The target was the Cupin 2 conserved barrel domain-containing protein from Onygenales.

Target sequence: MSTQPAQRYITTHNSTGASVFDTTIPTTVPEIEFPGGQATLTVDYATEGFPTSLSDNRDIEIYKKHLATPPGIVLENGTVMRRVALKPGWTSPMYRTMSIDIGVIVDGSVELVLDSGESRLLNRGDVFVQRATMHKWRNASSTEPVTILGFIQPCAPLEVAGKLLEEEHPA

Starting nanobody, numbered sequentially along the chain rather than by an antibody scheme: EVQLVESGGGLVQPGGSLTLSCAASGFTFSRYDYAWYRQAPGKKRELVAHIDIDGTIDYMDSVKGRFTISRDNAKNSVYLQMNSLRAEDTAVYYCAAFKVFDGPLSWGQGTLVTVSS

Computed backbone of the complex, before any changes:
């Protein structure tokens, strides 16, 4: 049972080139509440470009910008590391992002439900790889939240069954 | 490119009124929810008001009856009418576009509201 906010640690180099921990960004990540209190979000890191530029702490400065003004789910030319906590009993809408999403269930359990009707219950420690699939998240627990950590990168255009897929955010 | 630009902030006396505007471009405005958040120095960013694509509205308790959020799909704009302003309303106000299921997708740069005598 944890009563502390999760911490995020960043490493860097000091003036002699030794590896050290960064101290310019607090280790506690600010939380953003969703309307209606159904979920909370943290953006634990974000990068732009590939390969990522680390010179002159460029990646850290880019992340500081995103801390001040959080990105969307998919950062067009980069990677977003997001942690989402979903309240008990909440089910998201069915949606698609044009991205590859790699993640893990940090705590609790959640159903990953696909538009085909297939679903899987993901438990703590289970990982997922979503490839621009139409899906929803269902926390069927009446008492326990779930925390999902994900790494989201944009994908190149994708054609499936003769159709170019697009981002979908149904009402 | 997706952009949200807030305007209308300024200095106002307690009991006064301001209208904040948020102009959106670079995406299909009518397909998103919108919200206003605010952040005072040293405080976390807090949700003030939300309006979904169907026009359903939610407010934080401390602003109910004083603030009104609206959207105009024809002008690609979101508004926050703030009446009966108090010193505690002093903050940078941010417009956000989002899908409810995944949180904010984009933010504006913010507009400062200062309420002081």
């Amino acid at each position: 049972m944890s009563t502390q906010p999760a911490q995020r640690y960043i490493t860097t180099h000091n003036s002699t080139g030794a590896s050290v921990f960064d101290t310019t960004i607090p280790t506690t990540v600010p939380e953003i509440e969703f309307p209606g209190g159904q979920a909370t979000l943290t953006v634990d890191y974000a990068t732009e470009g590939f390969p990522t530029s680390l010179s002159d702490n460029r990646d850290i400065e880019i992340y500081k910008k995103h801390l001040a003004t959080p990105p969307g789910i998919v950062l067009e030319n980069g990677t977003v590391m997001r942690r989402v906590a979903l309240k008990p009993g909440w089910t998201s809408p069915m949606y698609r992002t044009m991205s590859i999403d790699i993640g893990v269930i940090v705590d609790g359990s959640v159903e990953l439900v696909l538009d085909s009707g297939e679903s899987r219950l993901l438990n703590r420690g289970d990982v997922f790889v979503q490839r621009a699939t139409m899906h929803k998240w269902r926390n069927a627990s009446s008492t326990e939240p779930v925390t999902i950590l994900g790494f989201i990168q944009p994908c190149a255009p994708l054609e499936v069954a003769g159709k170019l897929l697009e981002e979908e955010h149904p009402a | 490119e997706v952009q949200l630009v807030e305007s209308g902030g300024g200095l106002v006396q307690p009991g006064g009124s301001l209208t904040l505007s948020c102009a959106a471009s670079g995406f299909t405005f009518s397909r998103y929810d919108y919200a206003w958040y605010r952040q005072a120095p040293g405080k976390k960013r807090e949700l003030v008001a939300h309006i979904d694509i169907d026009g359903t509205i939610d407010y934080m308790d401390s602003v109910k009856g004083r603030f009104t959020i609206s959207r105009d799909n024809a002008k690609n704009s979101v508004y926050l009418q703030m009446n009966s302003l108090r010193a505690e309303d002093t903050a940078v106000y941010y417009c956000a576009a989002f899908k409810v299921f995944d949180g904010p997708l984009s933010w504006g740069q913010g507009t400062l509201v200062t309420v002081s005598s």

All structures and binding outcomes here are computer predictions, not measurements.

## Round 1: G103P

G103P, in the binder's CDR3, was disfavored by the calculation relative to the starting design. Proline restricts a backbone that glycine leaves flexible, but neither design could be placed reliably on the target, so no contact accounted for the result. The starting design remained the current lead.

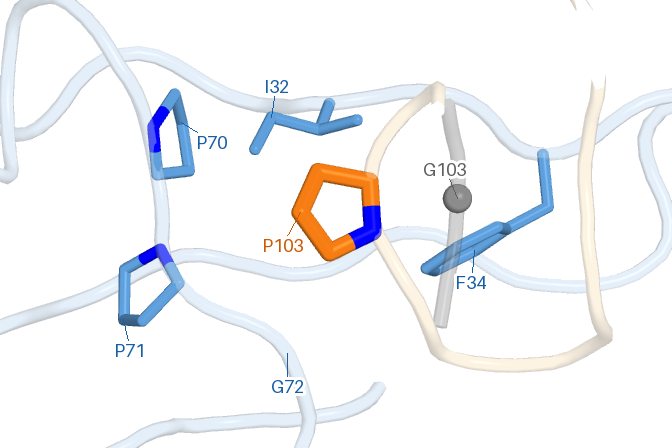
G103P near target Ile32, Phe34 and Pro70, with the old binder laid onto the new pose; the old side chain is gray, the new one orange and the target's residues blue. These views use one predicted model apiece and draw its polar contacts as dashes; the text follows the consensus of the predictions, so the two can differ.

## Round 2: F101L

Predicted binding was essentially unchanged by F101L in CDR3, and the mutation was not kept. It exchanged an aromatic ring for a smaller, branched hydrophobic group. With no dependable binding geometry before or after, the tie said little about what this position needed.

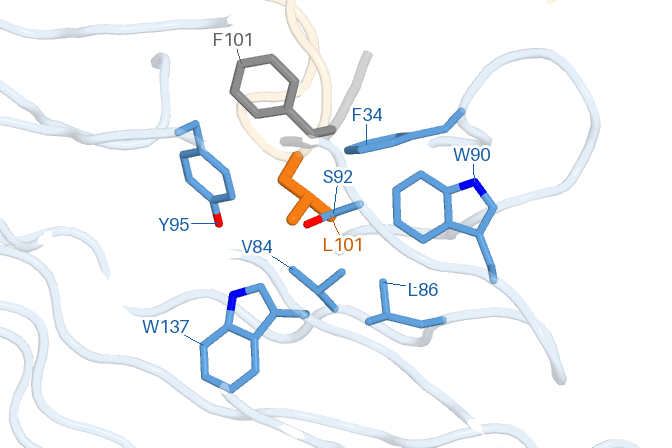
F101L with target Phe34, Leu86, Trp90 and Tyr95.

## Round 3: D58N

D58N, in CDR2, made no appreciable difference to the calculation. Asparagine kept roughly the shape of aspartate while removing its negative charge. The nanobody's placement stayed uncertain, leaving no contacts to compare, and Asp58 was retained.

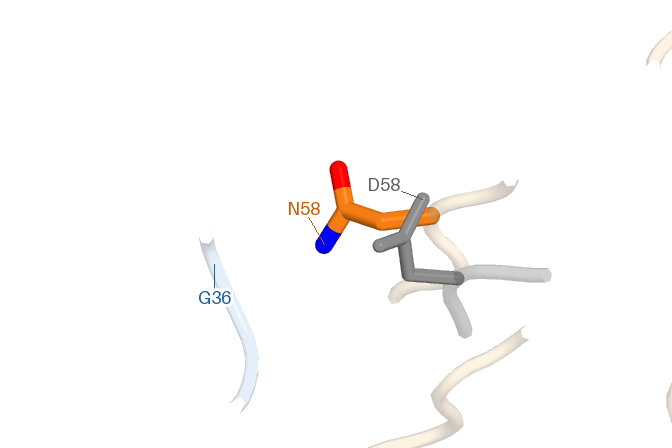
D58N beside target Gly36.

## Round 4: L105R

With L105R in CDR3, predicted binding was stronger. The nanobody now adopted a credible pose, in which its Arg105 formed a salt bridge with Glu167 in a target loop. Leucine has no charge to offer a carboxylate, so the new ion pair plausibly helped settle CDR3 on this surface. The variant became the current lead.

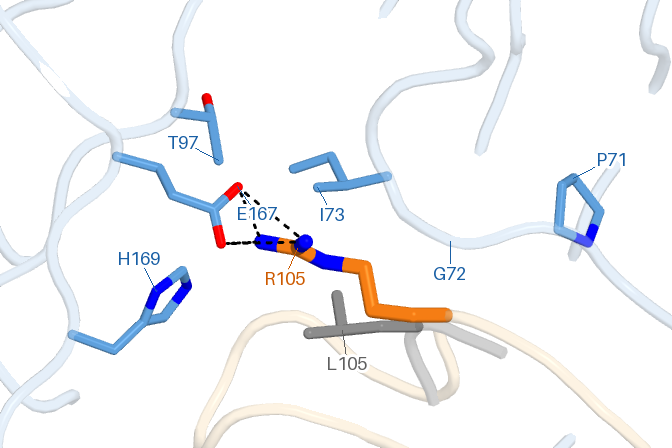
L105R with target Gly72, Ile73, Glu167 and His169.

## Round 5: D102E

The calculation favored D102E, another CDR3 mutation. Both aspartate and glutamate rested against target Ile73 and made a backbone hydrogen bond to target Arg82, which lies in a strand. The longer side chain also brought a negative charge near target Glu167, and binder Phe101 lost its contact with target Phe34.

Neither difference looked helpful, so the contacts did not explain the gain. Glu102 was carried forward alongside Arg105.

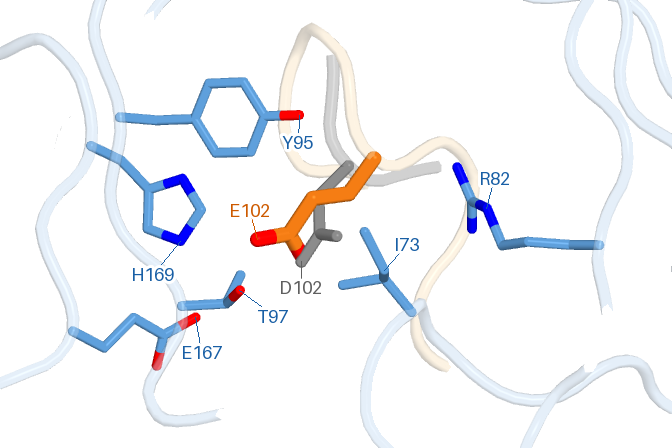
D102E with target Ile73, Arg82 and Glu167.

## Round 6: F98H

F98H, near the start of CDR3, weakened predicted binding. Binder Phe98 had lain against both Phe34 and Pro35 of a target loop, whereas histidine reached only Pro35. Framework Trp107 of the binder also lost contact with target Ile32. The smaller, more polar ring was probably a poorer match for this hydrophobic patch, and Phe98 stayed.

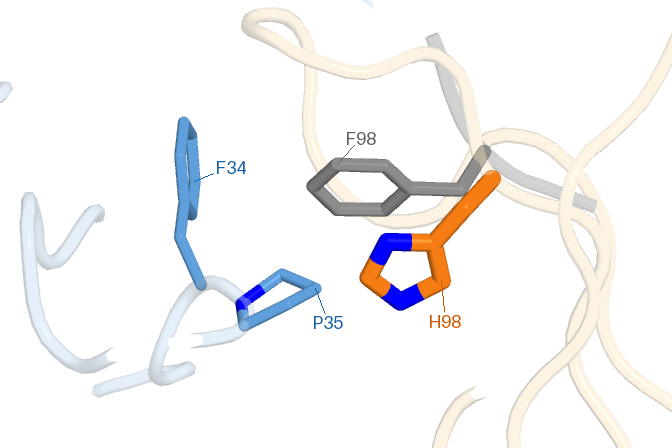
F98H with target Phe34 and Pro35.

## Round 7: G103Y and R105Y

Together, the CDR3 mutations G103Y and R105Y were strongly disfavored by the calculation. In the current lead, Gly103 only grazed target Phe34 and Arg82, while Arg105 paired with target Glu167. The double mutant had no trustworthy placement.

One tyrosine removed the positive charge and the other added bulk where there had been no side chain. Either or both could have been responsible, and neither was kept.

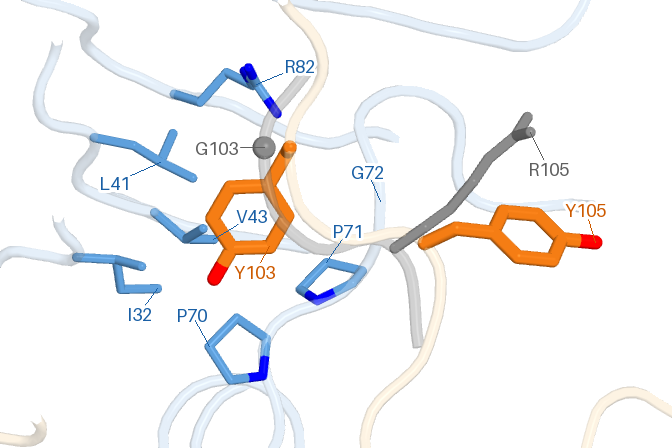
G103Y and R105Y, with the variant laid onto the earlier design's pose, near target Ile32, Pro70, Gly72 and Arg82.

## Round 8: G103P

Made this time in the design carrying Glu102 and Arg105, G103P left predicted binding much weaker. Binder Gly103 had made only glancing contact with target Phe34 and Arg82, yet replacing it cost the complex its well-defined pose.

Since proline had also been disfavored in round 1, glycine may have mattered for the CDR3 shape it allowed, or for taking up so little room. The current lead was unchanged.

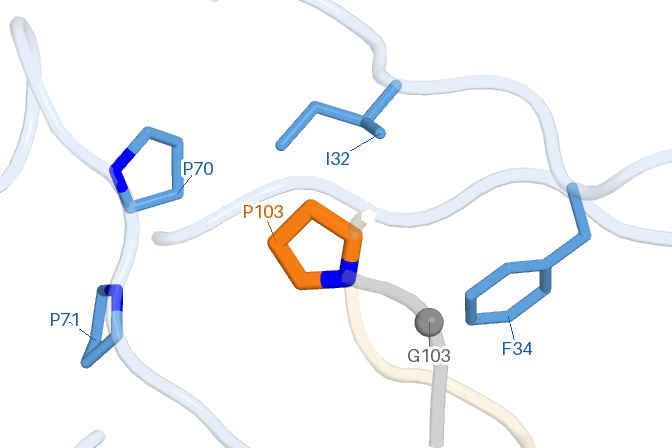
G103P with target Ile32, Phe34, Pro70 and Pro71.

## Round 9: F101L

F101L, repeated on the current lead, was heavily disfavored by the calculation and was dropped. Binder Phe101 had sat against Tyr95 in a target loop; with leucine, no reliable complex emerged. An aromatic ring probably supplied a broad contact surface that leucine could not.

The same mutation had been neutral in round 2, perhaps because there had been no settled interface to disrupt.

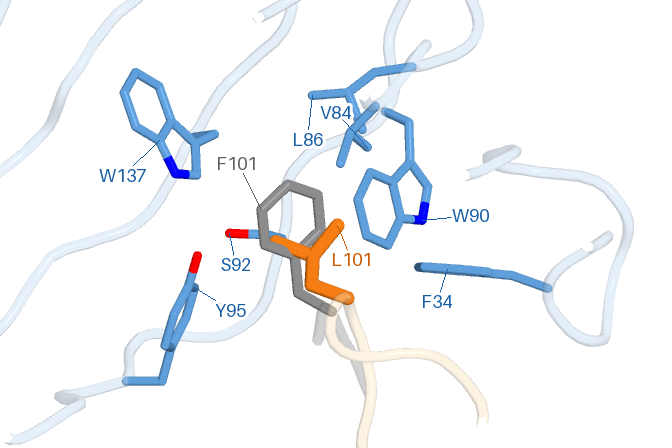
F101L among target Phe34, Leu86, Trp90, Tyr95 and Trp137.

## Round 10: D54F and F101M

Predicted binding was far weaker when D54F in CDR2 was combined with F101M in CDR3. Binder position 54 made no consistent contact with the target as either residue. Met101 kept the contact with target Tyr95, added others with Leu86, Trp90 and Ser92, and made a backbone hydrogen bond to target Arg82. Meanwhile, binder Trp107 lost its contact with target Ile32.

Touching more residues from position 101 was therefore not enough. The missing ring there, or an indirect effect of the hydrophobic Phe54, could have caused the decline, but the two were not separated. Both mutations were discarded.

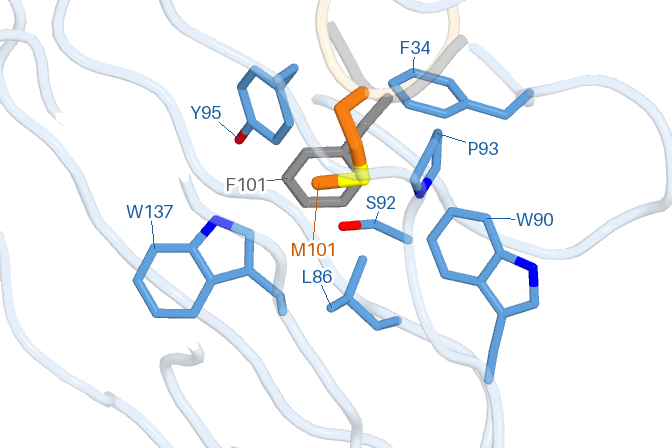
F101M with target Leu86, Trp90, Ser92 and Tyr95.

## Round 11: V100I and E102M

The calculation strongly disfavored the CDR3 pair V100I and E102M. Binder Val100 had nestled against target Pro93, and Glu102 had engaged target Ile73 and Arg82. The variant could not be positioned with any certainty.

Isoleucine might have crowded the loop, or methionine might have been a poor substitute for an acidic residue, but their individual effects were unknown. Val100 and Glu102 remained.

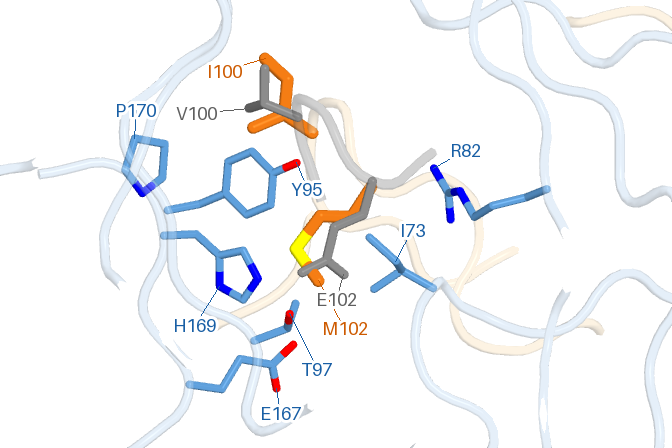
V100I and E102M with target Ile73, Arg82, Tyr95 and His169.

## Round 12: R105Q

R105Q in CDR3 gave weaker predicted binding. The arginine's salt bridge to target Glu167 disappeared, and the neutral glutamine merely brushed target Gly72 and Ile73. Binder Lys99 formed its own salt bridge with that glutamate, while binder Trp107 lost contact with target Ile32.

The replacement ion pair apparently did not make up the loss. Taken with the leucine and tyrosine variants, this suggested that the positive charge was useful specifically at position 105, and arginine was kept.

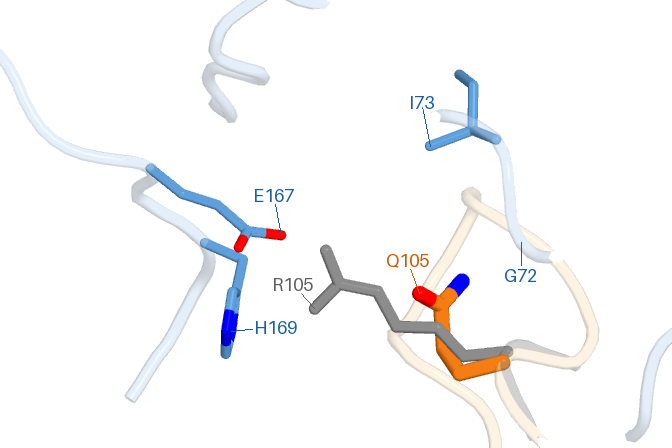
R105Q with target Gly72, Ile73, Glu167 and His169.

## Round 13: H50I

H50I, in CDR2, made predicted binding much weaker and was not retained. Histidine and isoleucine both contacted target Pro35, and the variant even gained a salt bridge from binder Lys44 to target Glu31. These contacts did not account for so large a drop. A flat, polar ring may have fitted the site better than a branched aliphatic group, though this was conjecture.

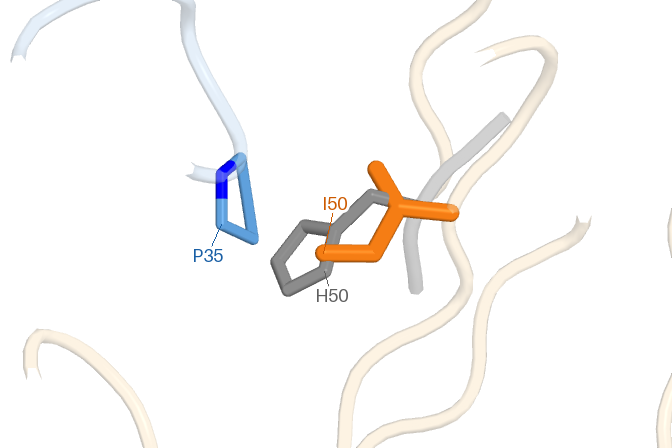
H50I beside target Pro35.

## Round 14: K99R and F101Y

Predicted binding was much stronger with K99R and F101Y, both in CDR3. Binder Lys99 had leaned on target His169; arginine kept that contact and added a hydrogen bond to it. Where binder Phe101 had met only target Tyr95, tyrosine contacted target Ile73, Pro93, Tyr95 and His169 and hydrogen-bonded to Glu167. In the binder's framework, Leu47 gained contacts with target Glu33 and Phe34, including a backbone hydrogen bond to Glu33, while Trp107 lost target Ile32.

Tyrosine plausibly suited this partly polar site by preserving the ring and adding a hydroxyl, and arginine offered more hydrogen-bond donors than lysine. Neither mutation was tested alone, so the credit belonged to the pair. Both entered the current lead.

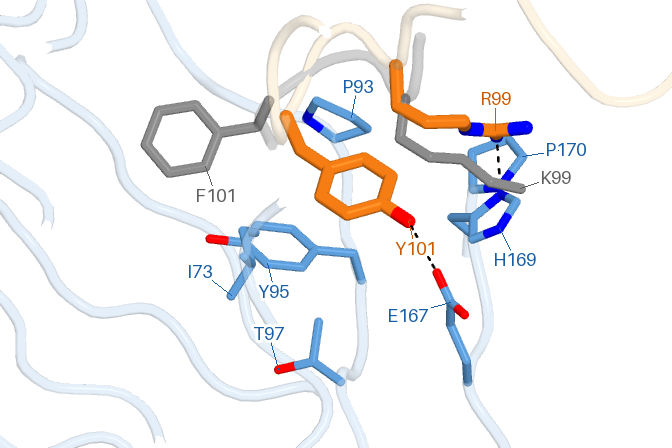
K99R and F101Y with target Ile73, Pro93, Tyr95, Glu167 and His169.

## Round 15: D58T and G103E

D58T in CDR2, paired with G103E in CDR3, was sharply disfavored by the calculation. Binder Asp58 had rested on target Pro35 and hydrogen-bonded to the backbone of Gly36, while binder Gly103 had lightly touched target Phe34. The variant yielded no convincing pose.

Threonine may have been unable to keep the hydrogen bond, and glutamate put bulk and a second negative charge next to binder Glu102. The two effects could not be told apart, and neither mutation was kept.

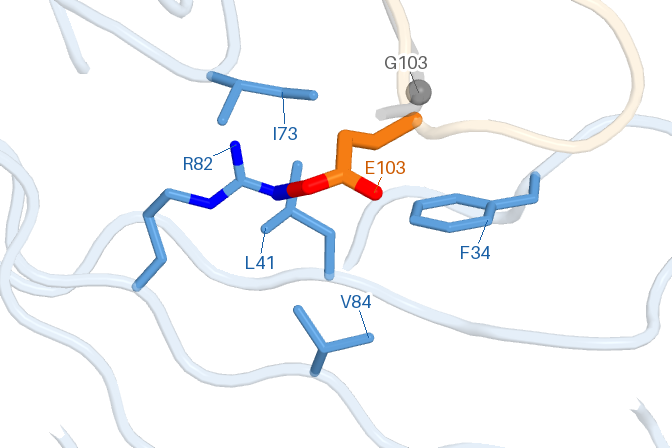
G103E with target Phe34, Leu41, Ile73 and Arg82.

## The best-ranked design

The round 14 variant ranked highest overall. It carried K99R, F101Y, D102E and L105R, had a confidently modelled interface, and was predicted to bind much more strongly than the starting design.

Final sequence: EVQLVESGGGLVQPGGSLTLSCAASGFTFSRYDYAWYRQAPGKKRELVAHIDIDGTIDYMDSVKGRFTISRDNAKNSVYLQMNSLRAEDTAVYYCAAFRVYEGPRSWGQGTLVTVSS

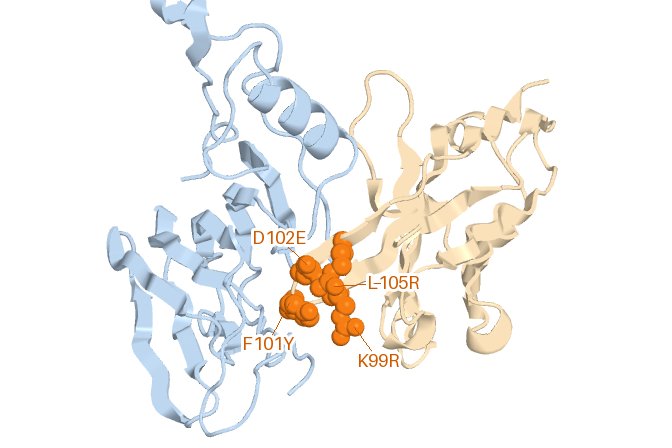
The whole final complex, with the target pale blue, the binder pale orange and the side chains that differ from the start as orange spheres.

## What the predictions favor

The predictions favored a binder whose CDR3 engaged target Glu167 and His169 while covering the nearby hydrophobic surface. Arginine at binder position 105, paired with target Glu167, had the most direct support, outranking both leucine and glutamine. Position 101 did best with an aromatic ring against target Tyr95, especially as tyrosine accompanied by Arg99. Glutamate was preferred to aspartate at 102 despite the like charge nearby, and in the final model it hydrogen-bonded to the backbone of target Ile73. Binder Val100 covered target Trp90 and Pro93.

A second patch centered on the target loop from Ile32 to Gly36. There the calculation preferred binder Phe98 to histidine and His50 to isoleucine. Binder Tyr37, Leu47 and Asp58 added packing and hydrogen bonds, and Pro104 lay against target Ile32. Binder Arg45 and Trp107 hydrogen-bonded to the target backbone at Ala68 and Pro70, respectively, although no framework position was varied.

The changes to avoid, by these predictions, were removing the charge at binder position 105, losing the ring at 101 or 50, and putting a smaller polar ring at 98. Gly103 also seemed best left alone: it made little contact, yet every variant that replaced it was disfavored, though only proline was tested on its own.